# Mutations in a nanobody designed against ChaB

The target is the cation transport regulator ChaB from Alphaproteobacteria, or possibly one domain of it. The site is mostly helical, with neighbouring loops and the N-terminus, and mixes hydrophobic and charged side chains.

Target sequence: MTFRRNTELPESVKRCLPSPAQDIYRSAFNHTWQACRSPEARQALQRERLAHKVAWAAVRRRYEPDDGGWRPKH

Starting nanobody (VHH) sequence: EVQLVESGGGVVQPGGSLRLSCAASGFNFSHLAYAWYRQAAGIERELIASILMNGKIYYVDSVKGRFTISRDNSENTMYLQMNSLRAEDTGLYYCARLDIGSDRDFYWGQGTLVTVSS

The predicted pose of the binder on its target:
């Protein structure tokens, strides 16, 4: 599972992140998903969970929360 | 607030069937990852079935061919159809939603009890 477009991202991500942060999220998610080669059913849910966690970590390196959503760090 | 409420558990004989429901509220149900877990007494909660946010469905081997996960986005409800039930299927069944925005791994329901006994 990979996201080809930002419109495919989770609604909570699309609502709170500006477009450049959504690009970061999508790229990090896709890379993590593809790097985790797991054929088993119990690992598929954990693979998605990990990909979301890594994607958020990548966003948090460059963006921070504020009242209107998320903004680039200084 | 995010809520998940399981229902449909009960007592059934071996070989019987049950349909569990997981009613969701407080969030947009569509395009999220969901799972069913079960917990027998004295044992860790185990994953039995999942539906990922792209709709892809996975089952653990012990339930393949007997259990079917599905969802109805118009009813904000996930289902688990359980057929050919066995004594080892006895346990507390939880629905879960993957949490993608926090340190919490999942949102959990309260559980619904399934007892398979002759």
């Amino acid at each position: 599972m990979t996201f080809r477009r930002n419109t495919e991202l989770p609604e909570s991500v699309k609502r709170c992140l500006p477009s450049p942060a959504q690009d970061i999220y999508r790229s990090a998610f896709n890379h993590t998903w593809q790097a985790c080669r797991s054929p088993e059913a119990r690992q598929a849910l954990q693979r998605e969970r990990l990909a979301h966690k890594v994607a958020w970590a990548a966003v948090r390196r460059r963006y921070e929360p504020d009242d209107g959503g998320w903004r680039p760090k200084h | 607030e995010v809520q998940l409420v399981e229902s449909g558990g009960g007592v059934v004989q071996p070989g019987g069937s049950l349909r569990l429901s997981c009613a969701a509220s407080g969030f947009n149900f569509s395009h999220l990852a969901y799972a069913w877990y079960r917990q027998a007494a004295g044992i860790e909660r185990e994953l039995i079935a999942s539906i990922l946010m792209n709709g892809k469905i996975y089952y653990v081997d012990s339930v393949k061919g007997r259990f079917t996960i599905s969802r109805d986005n118009s009813e904000n409800t996930m289902y688990l159809q359980m057929n050919s039930l066995r004594a080892e299927d006895t346990g507390l069944y939880y629905c879960a939603r993957l949490d993608i925005g926090s340190d919490r791994d999942f949102y959990w329901g309260q559980g619904t009890l399934v007892t398979v006994s002759s």

All structures and outcomes here are computed rather than measured, with each mutation's effect inferred from how a prediction rates the interface. Residues are numbered sequentially along each chain, not by an antibody scheme. Each candidate is built on and compared with the current lead, the best design up to that point.

## D105E

Q: What happens when Asp105 in the binder's CDR3 grows into glutamate?

A: Predicted affinity decreases sharply. Asp105 forms salt bridges with target Arg49 and Lys53, whereas the variant cannot be placed reliably on the target. Since the charge is unchanged, the extra length may be what fits poorly. The starting design remains the current lead.

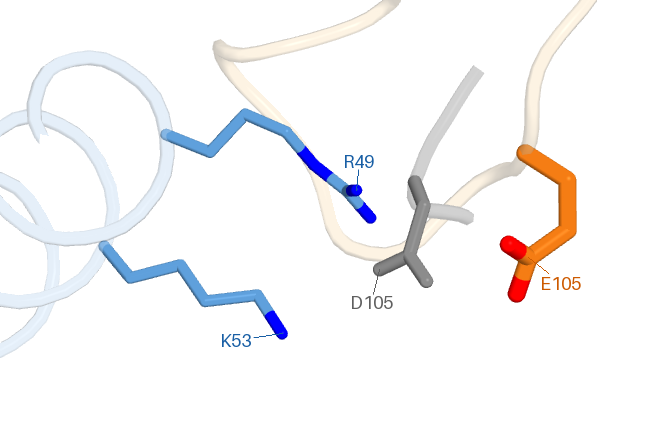
D105E near target Arg49 and Lys53, with the old side chain in gray, the new one in orange and target residues in blue. Throughout, dashed lines are the polar contacts of just the one model drawn; the text goes by what most predictions agree on, which may be fewer bonds.

## D99E

Q: How does the same exchange fare at CDR3 position 99?

A: D99E is predicted to boost binding, and this candidate becomes the current lead. Neither Asp99 nor Glu99 touches the target consistently here, so the contacts do not explain the gain.

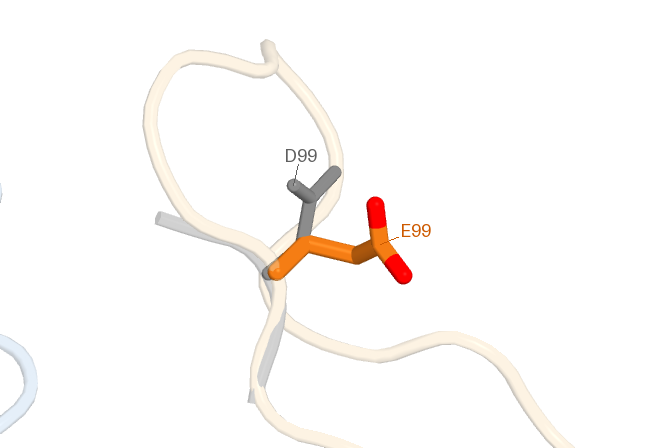
D99E, with no target residue close enough to be drawn.

## D105E with Glu99 present

Q: What does D105E do once the binder carries Glu99?

A: It is predicted to be strongly deleterious and is dropped. Glu105 still lies against target Arg49 and pairs with its charge, but the salt bridge to Lys53 is gone. That loss may outweigh a new contact between binder Met53 and target Glu48.

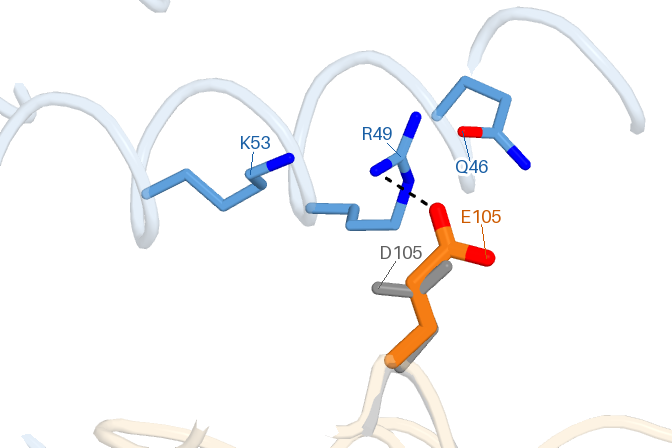
D105E beside target Gln46, Arg49 and Lys53.

## I100L+G101L

Q: What comes of placing two adjacent leucines in CDR3?

A: I100L+G101L is far inferior by the score and is not kept. Leu100 meets target Pro10 and His52 as isoleucine does, and Leu101 rests on target Trp56, which glycine only grazes. The contacts show no obvious fault. The loop may need glycine's flexibility or isoleucine's shape, but the two effects cannot be separated.

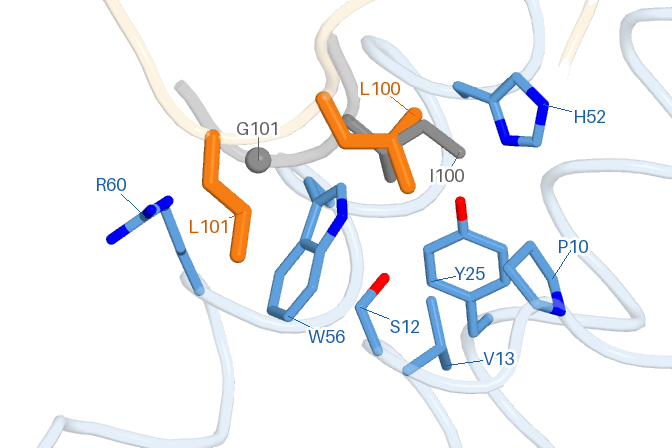
I100L+G101L with target residues including Pro10, His52, Trp56 and Arg60.

## H31D

Q: How does aspartate compare with histidine at CDR1 position 31?

A: H31D is predicted to diminish binding, so the current lead stands. His31 has no stable partner, while Asp31 touches target Pro10 and Glu11 and hydrogen-bonds to the Glu11 backbone. Binder Ala33 and Met53 also gain contacts with target Glu48. These additions do not explain the decline, though bringing one acid close to another may carry a cost.

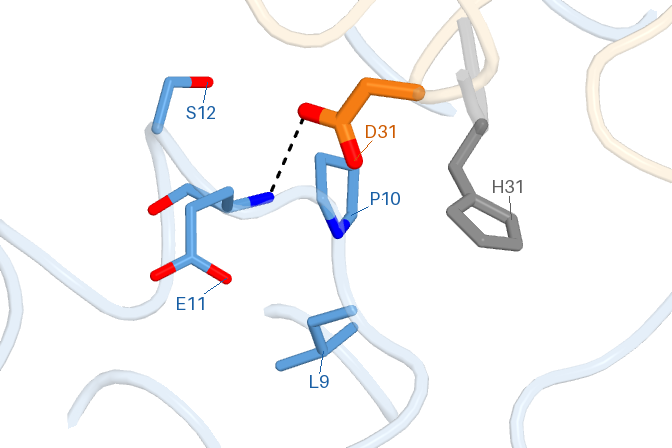
H31D next to target Leu9, Pro10, Glu11 and Ser12.

## N54W+I100Q

Q: What if CDR2 takes a tryptophan at 54 and CDR3 a glutamine at 100?

A: Predicted affinity decreases steeply, and the pair is discarded. In the current lead, Asn54 touches target Met1, and Ile100 sits against target Pro10 and His52. The variant yields no trustworthy pose. Added bulk at 54, lost hydrophobic packing at 100, or both could be responsible.

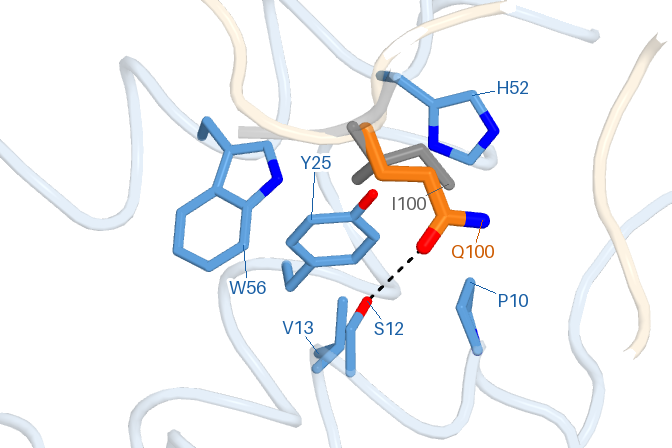
I100Q among target residues including Pro10, His52 and Trp56.

## I57A

Q: What is the effect of trimming Ile57 in CDR2 to alanine?

A: I57A is predicted to be beneficial and joins D99E in the current lead. Neither residue makes lasting contact with the target, so the effect is probably indirect. Binder Ser30 gains a hydrogen bond to target Ser12, and binder Leu32 reaches target Pro10 and His52. Meanwhile, binder Leu47 and Leu52 lose target Leu45, and binder Ile100 loses Pro10.

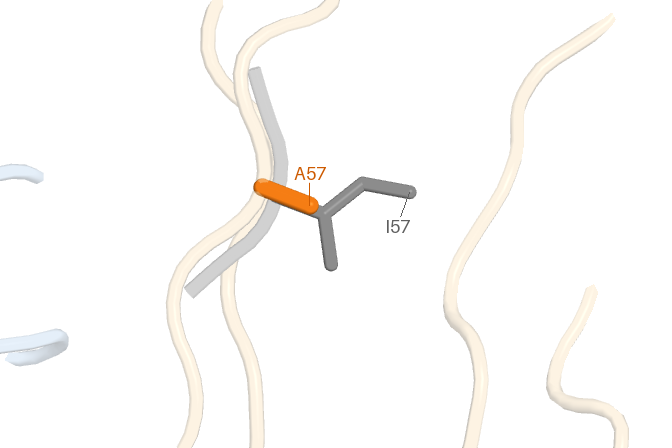
I57A, which has no target residue near enough to show.

## M53V+Y58L

Q: How does CDR2 respond to valine at 53 and leucine at 58?

A: M53V+Y58L is predicted to diminish binding greatly and is set aside. Binder Met53 reaches target Met1, Phe3, Pro10 and Glu48, while binder Tyr58 covers target Glu40, Ala41 and Ala44. With both shortened, the binding arrangement becomes uncertain. Lost reach is a plausible cause, although neither mutation can be blamed alone.

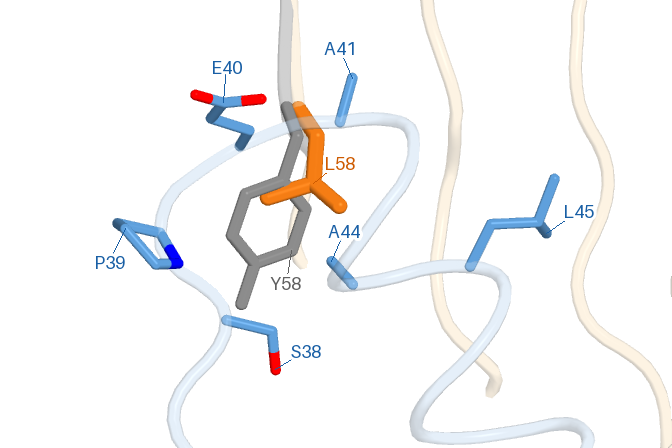
Y58L laid onto the earlier design's pose, near target residues including Glu40, Ala41 and Ala44.

## S30T

Q: What does an extra methyl group on Ser30 in CDR1 do?

A: S30T is far inferior by the score, so serine stays. Both side chains hydrogen-bond to target Ser12, which leaves the drop unexplained by contacts. Threonine's branching might restrict the loop's shape.

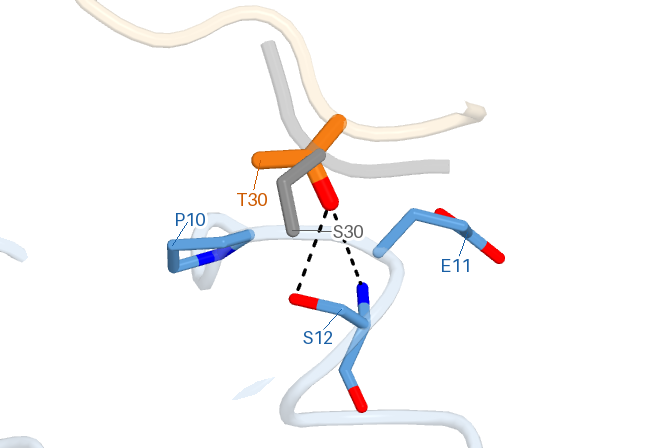
S30T alongside target Pro10, Glu11 and Ser12.

## N28I+H31D

Q: What happens when H31D comes together with isoleucine at CDR1 position 28?

A: Predicted affinity increases, and both mutations are carried forward. Neither original residue holds a steady contact. Now Ile28 lies against target Glu11 and Ser12, while Asp31 touches target Pro10 and Glu11 and hydrogen-bonds to the Glu11 and Ser12 backbone and the Ser12 side chain. Backbone amides and a hydroxyl are natural partners for a carboxylate.

Elsewhere, binder Ser30 and Leu32 lose their contacts, binder Leu52 and Leu98 pick up target Leu45, and binder Glu99 gains a backbone hydrogen bond to target Arg49. H31D alone is unfavorable in an earlier lead, so its value may depend on Ile28, Ala57 or both.

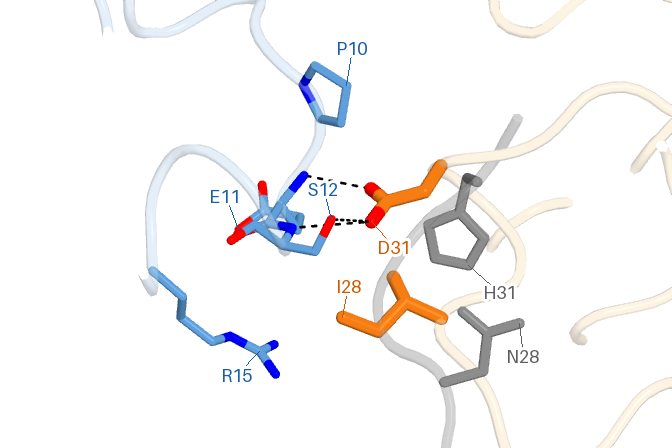
N28I+H31D facing target Pro10, Glu11, Ser12 and Arg15.

## L52Y

Q: How does tyrosine fare in place of Leu52 in CDR2?

A: L52Y is predicted to be highly deleterious and is rejected. Leucine nestles among target Trp33, Ala44, Leu45 and Glu48, and no dependable pose emerges with tyrosine. This largely hydrophobic spot probably lacks room for a ring with a polar tip.

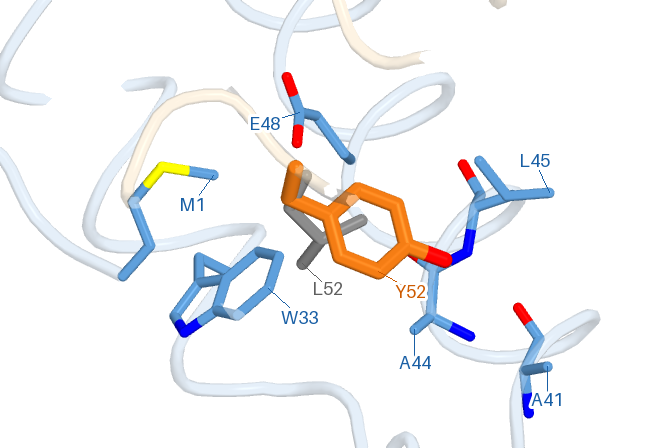
L52Y laid onto the earlier design's pose, amid target residues including Trp33, Ala44, Leu45 and Glu48.

## M53L

Q: What follows from exchanging the binder's Met53 for leucine?

A: Predicted affinity decreases markedly, and methionine is retained. Leu53 keeps target Met1 and Phe3 and the backbone hydrogen bond to Glu48, but no longer reaches Pro10. Hydrophobicity alone seems insufficient, and methionine's long, unbranched chain may span this patch better.

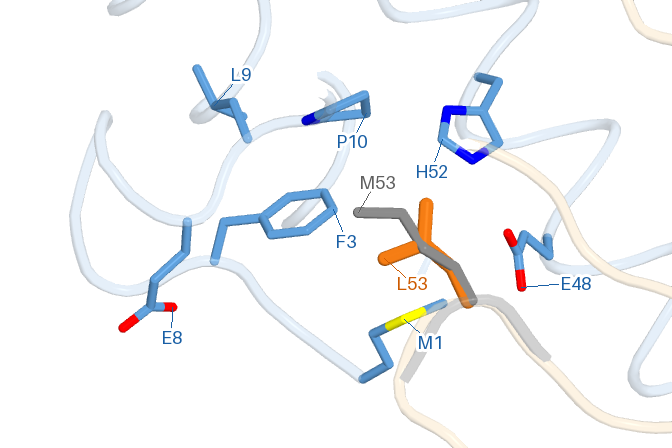
M53L with target residues including Met1, Phe3, Pro10 and Glu48.

## M53Y+Y58S

Q: What if CDR2 gains a tyrosine at 53 and trades the one at 58 for serine?

A: The candidate is far inferior by the score and goes no further. Tyr53 loses target Pro10 but adds packing with Phe29, Trp33 and Glu48 and a hydrogen bond to the Met1 backbone. Ser58 keeps target Ala41 and gives up Ala44. The nanobody shifts, and its Ile28 and Asp31 let go of target Ser12. That disturbance may outweigh the new contacts, and either mutation could contribute.

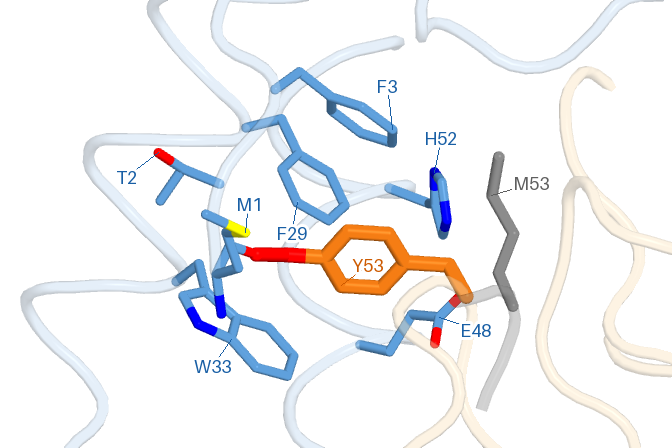
M53Y near target residues including Met1, Phe3, Phe29 and Trp33.

## M53W

Q: What does tryptophan at binder position 53 do by itself?

A: M53W is predicted to diminish binding severely, leaving the current lead unchanged. The ring contacts target Phe3, Phe29, Trp33 and Glu48 but abandons Met1 and Pro10. The pose moves, and although binder Leu32 and Ala33 gain contacts, Ile28 and Asp31 lose part of their hold on target Pro10 to Ser12. A bulky ring here appears to displace CDR1.

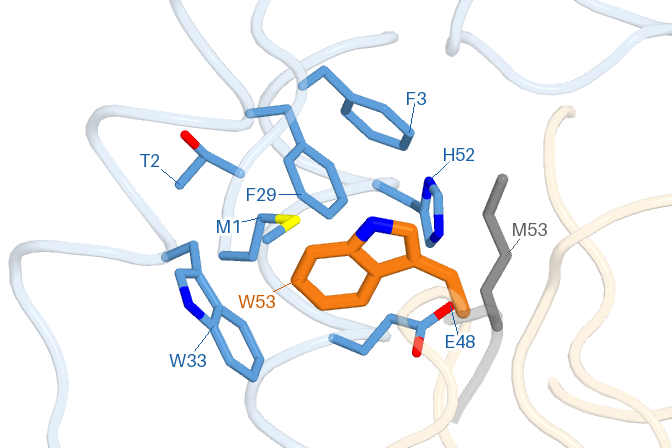
M53W beside target residues including Phe3, Phe29, Trp33 and Glu48.

## L32Y+D105E

Q: How does D105E fare alongside tyrosine at CDR1 position 32?

A: L32Y+D105E is predicted to boost binding and becomes the current lead. Where Asp105 pairs with target Arg49, Glu105 forms a salt bridge with target Arg42 and a hydrogen bond to Gln46. Position 32 has no persistent contact before or after. The visible change is at 105, but this candidate alone cannot assign the credit.

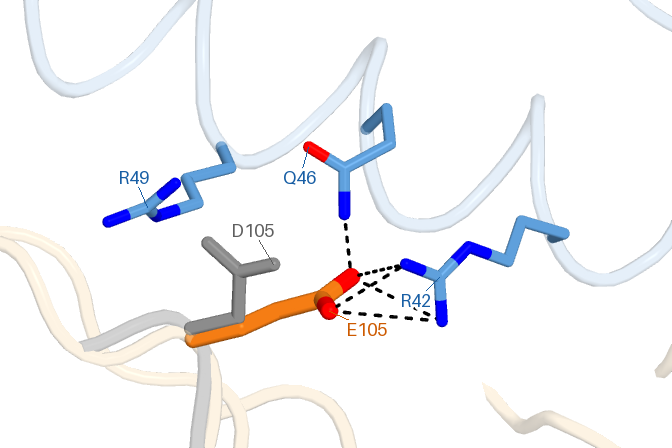
D105E with target Arg42, Gln46 and Arg49.

## R104K

Q: What changes when lysine replaces Arg104 in CDR3?

A: R104K is predicted to be neutral, and arginine stays. Both residues hydrogen-bond to target Arg49 through their own backbone, which may be why the swap is tolerated. Binder Ser50 loses its packing against target Ala41 at no evident cost.

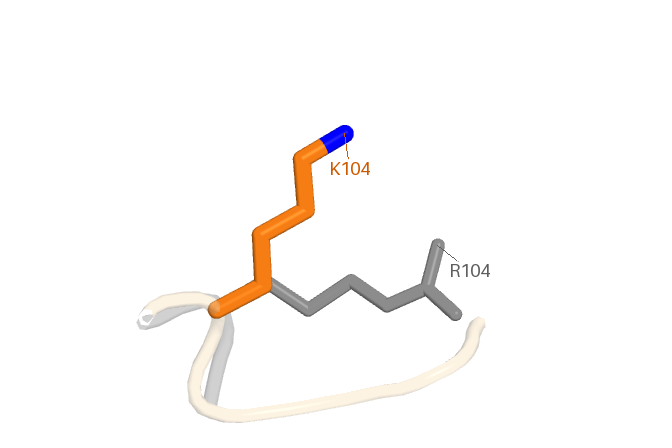
R104K, with no target residue within drawing distance.

## E105D

Q: What happens if binder position 105 returns to aspartate while Tyr32 remains?

A: Predicted affinity is essentially unchanged, and the current lead keeps Glu105. Asp105 trades target Arg42 and Gln46 for the salt bridge to Arg49. Binder Ile100 gains target Lys53, while binder Ser50 loses its packing against Ala41 and Arg104 its bond to Arg49. Since either acid serves here, the gain from L32Y+D105E probably comes from Tyr32, for reasons the contacts do not reveal.

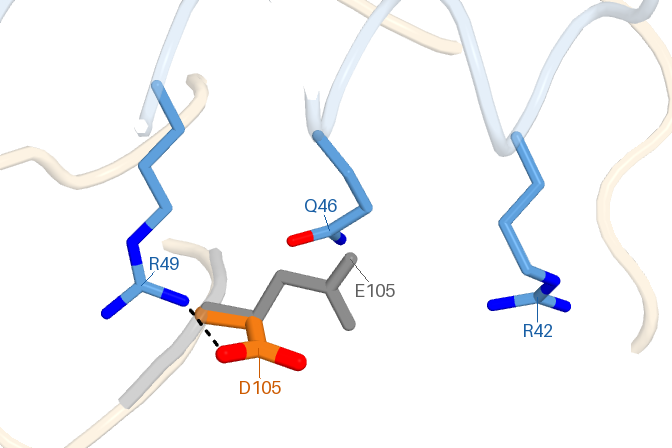
E105D near target Arg42, Gln46 and Arg49.

## The highest-ranked design

The best design carries N28I+H31D+L32Y+I57A+D99E+D105E. It is far superior to the start by the score, and its interface is predicted with confidence.

Final sequence: EVQLVESGGGVVQPGGSLRLSCAASGFIFSDYAYAWYRQAAGIERELIASILMNGKAYYVDSVKGRFTISRDNSENTMYLQMNSLRAEDTGLYYCARLEIGSDREFYWGQGTLVTVSS

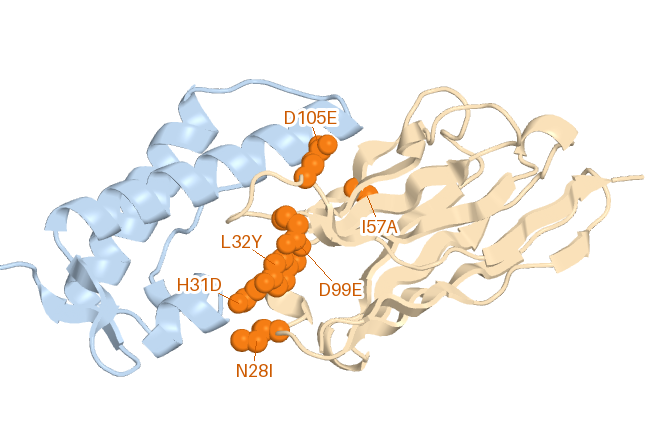
The whole final complex, with the target in pale blue, the binder in pale orange and side chains that differ from the start as orange spheres.

## What this target wants from a binder

The predictions favor a closely fitted hydrophobic centre. Binder Leu52 sits among target Trp33, Ala44 and Leu45, and a flexible Met53 spans target Met1, Phe3 and Pro10. Binder Leu47, Ser50, Leu98 and Phe106 also surround target Leu45. Binder Tyr58 covers target Glu40, Ala41 and Ala44, and binder Ile100 meets target Arg49 and His52, although these two positions are varied only in pairs with others.

Around that centre, they favor polar partners. Binder Asp31, accompanied by Ile28, hydrogen-bonds to target Glu11 and Ser12. The CDR3 backbone at 99, 102 and 104 holds target Arg49, and an acid at 105 pairs with a target arginine. Aspartate is much preferred there in the early leads, while either acid serves in the final one. Ala57, Glu99 and probably Tyr32 are also favored, with no steady side-chain contact to explain why.

The predictions argue against tyrosine at binder position 52, branched or aromatic replacements for Met53, threonine at 30, and the pairs I100L+G101L and N54W+I100Q. Extra contacts alone are a poor guide, especially when they come with a shift that loosens CDR1 from the target.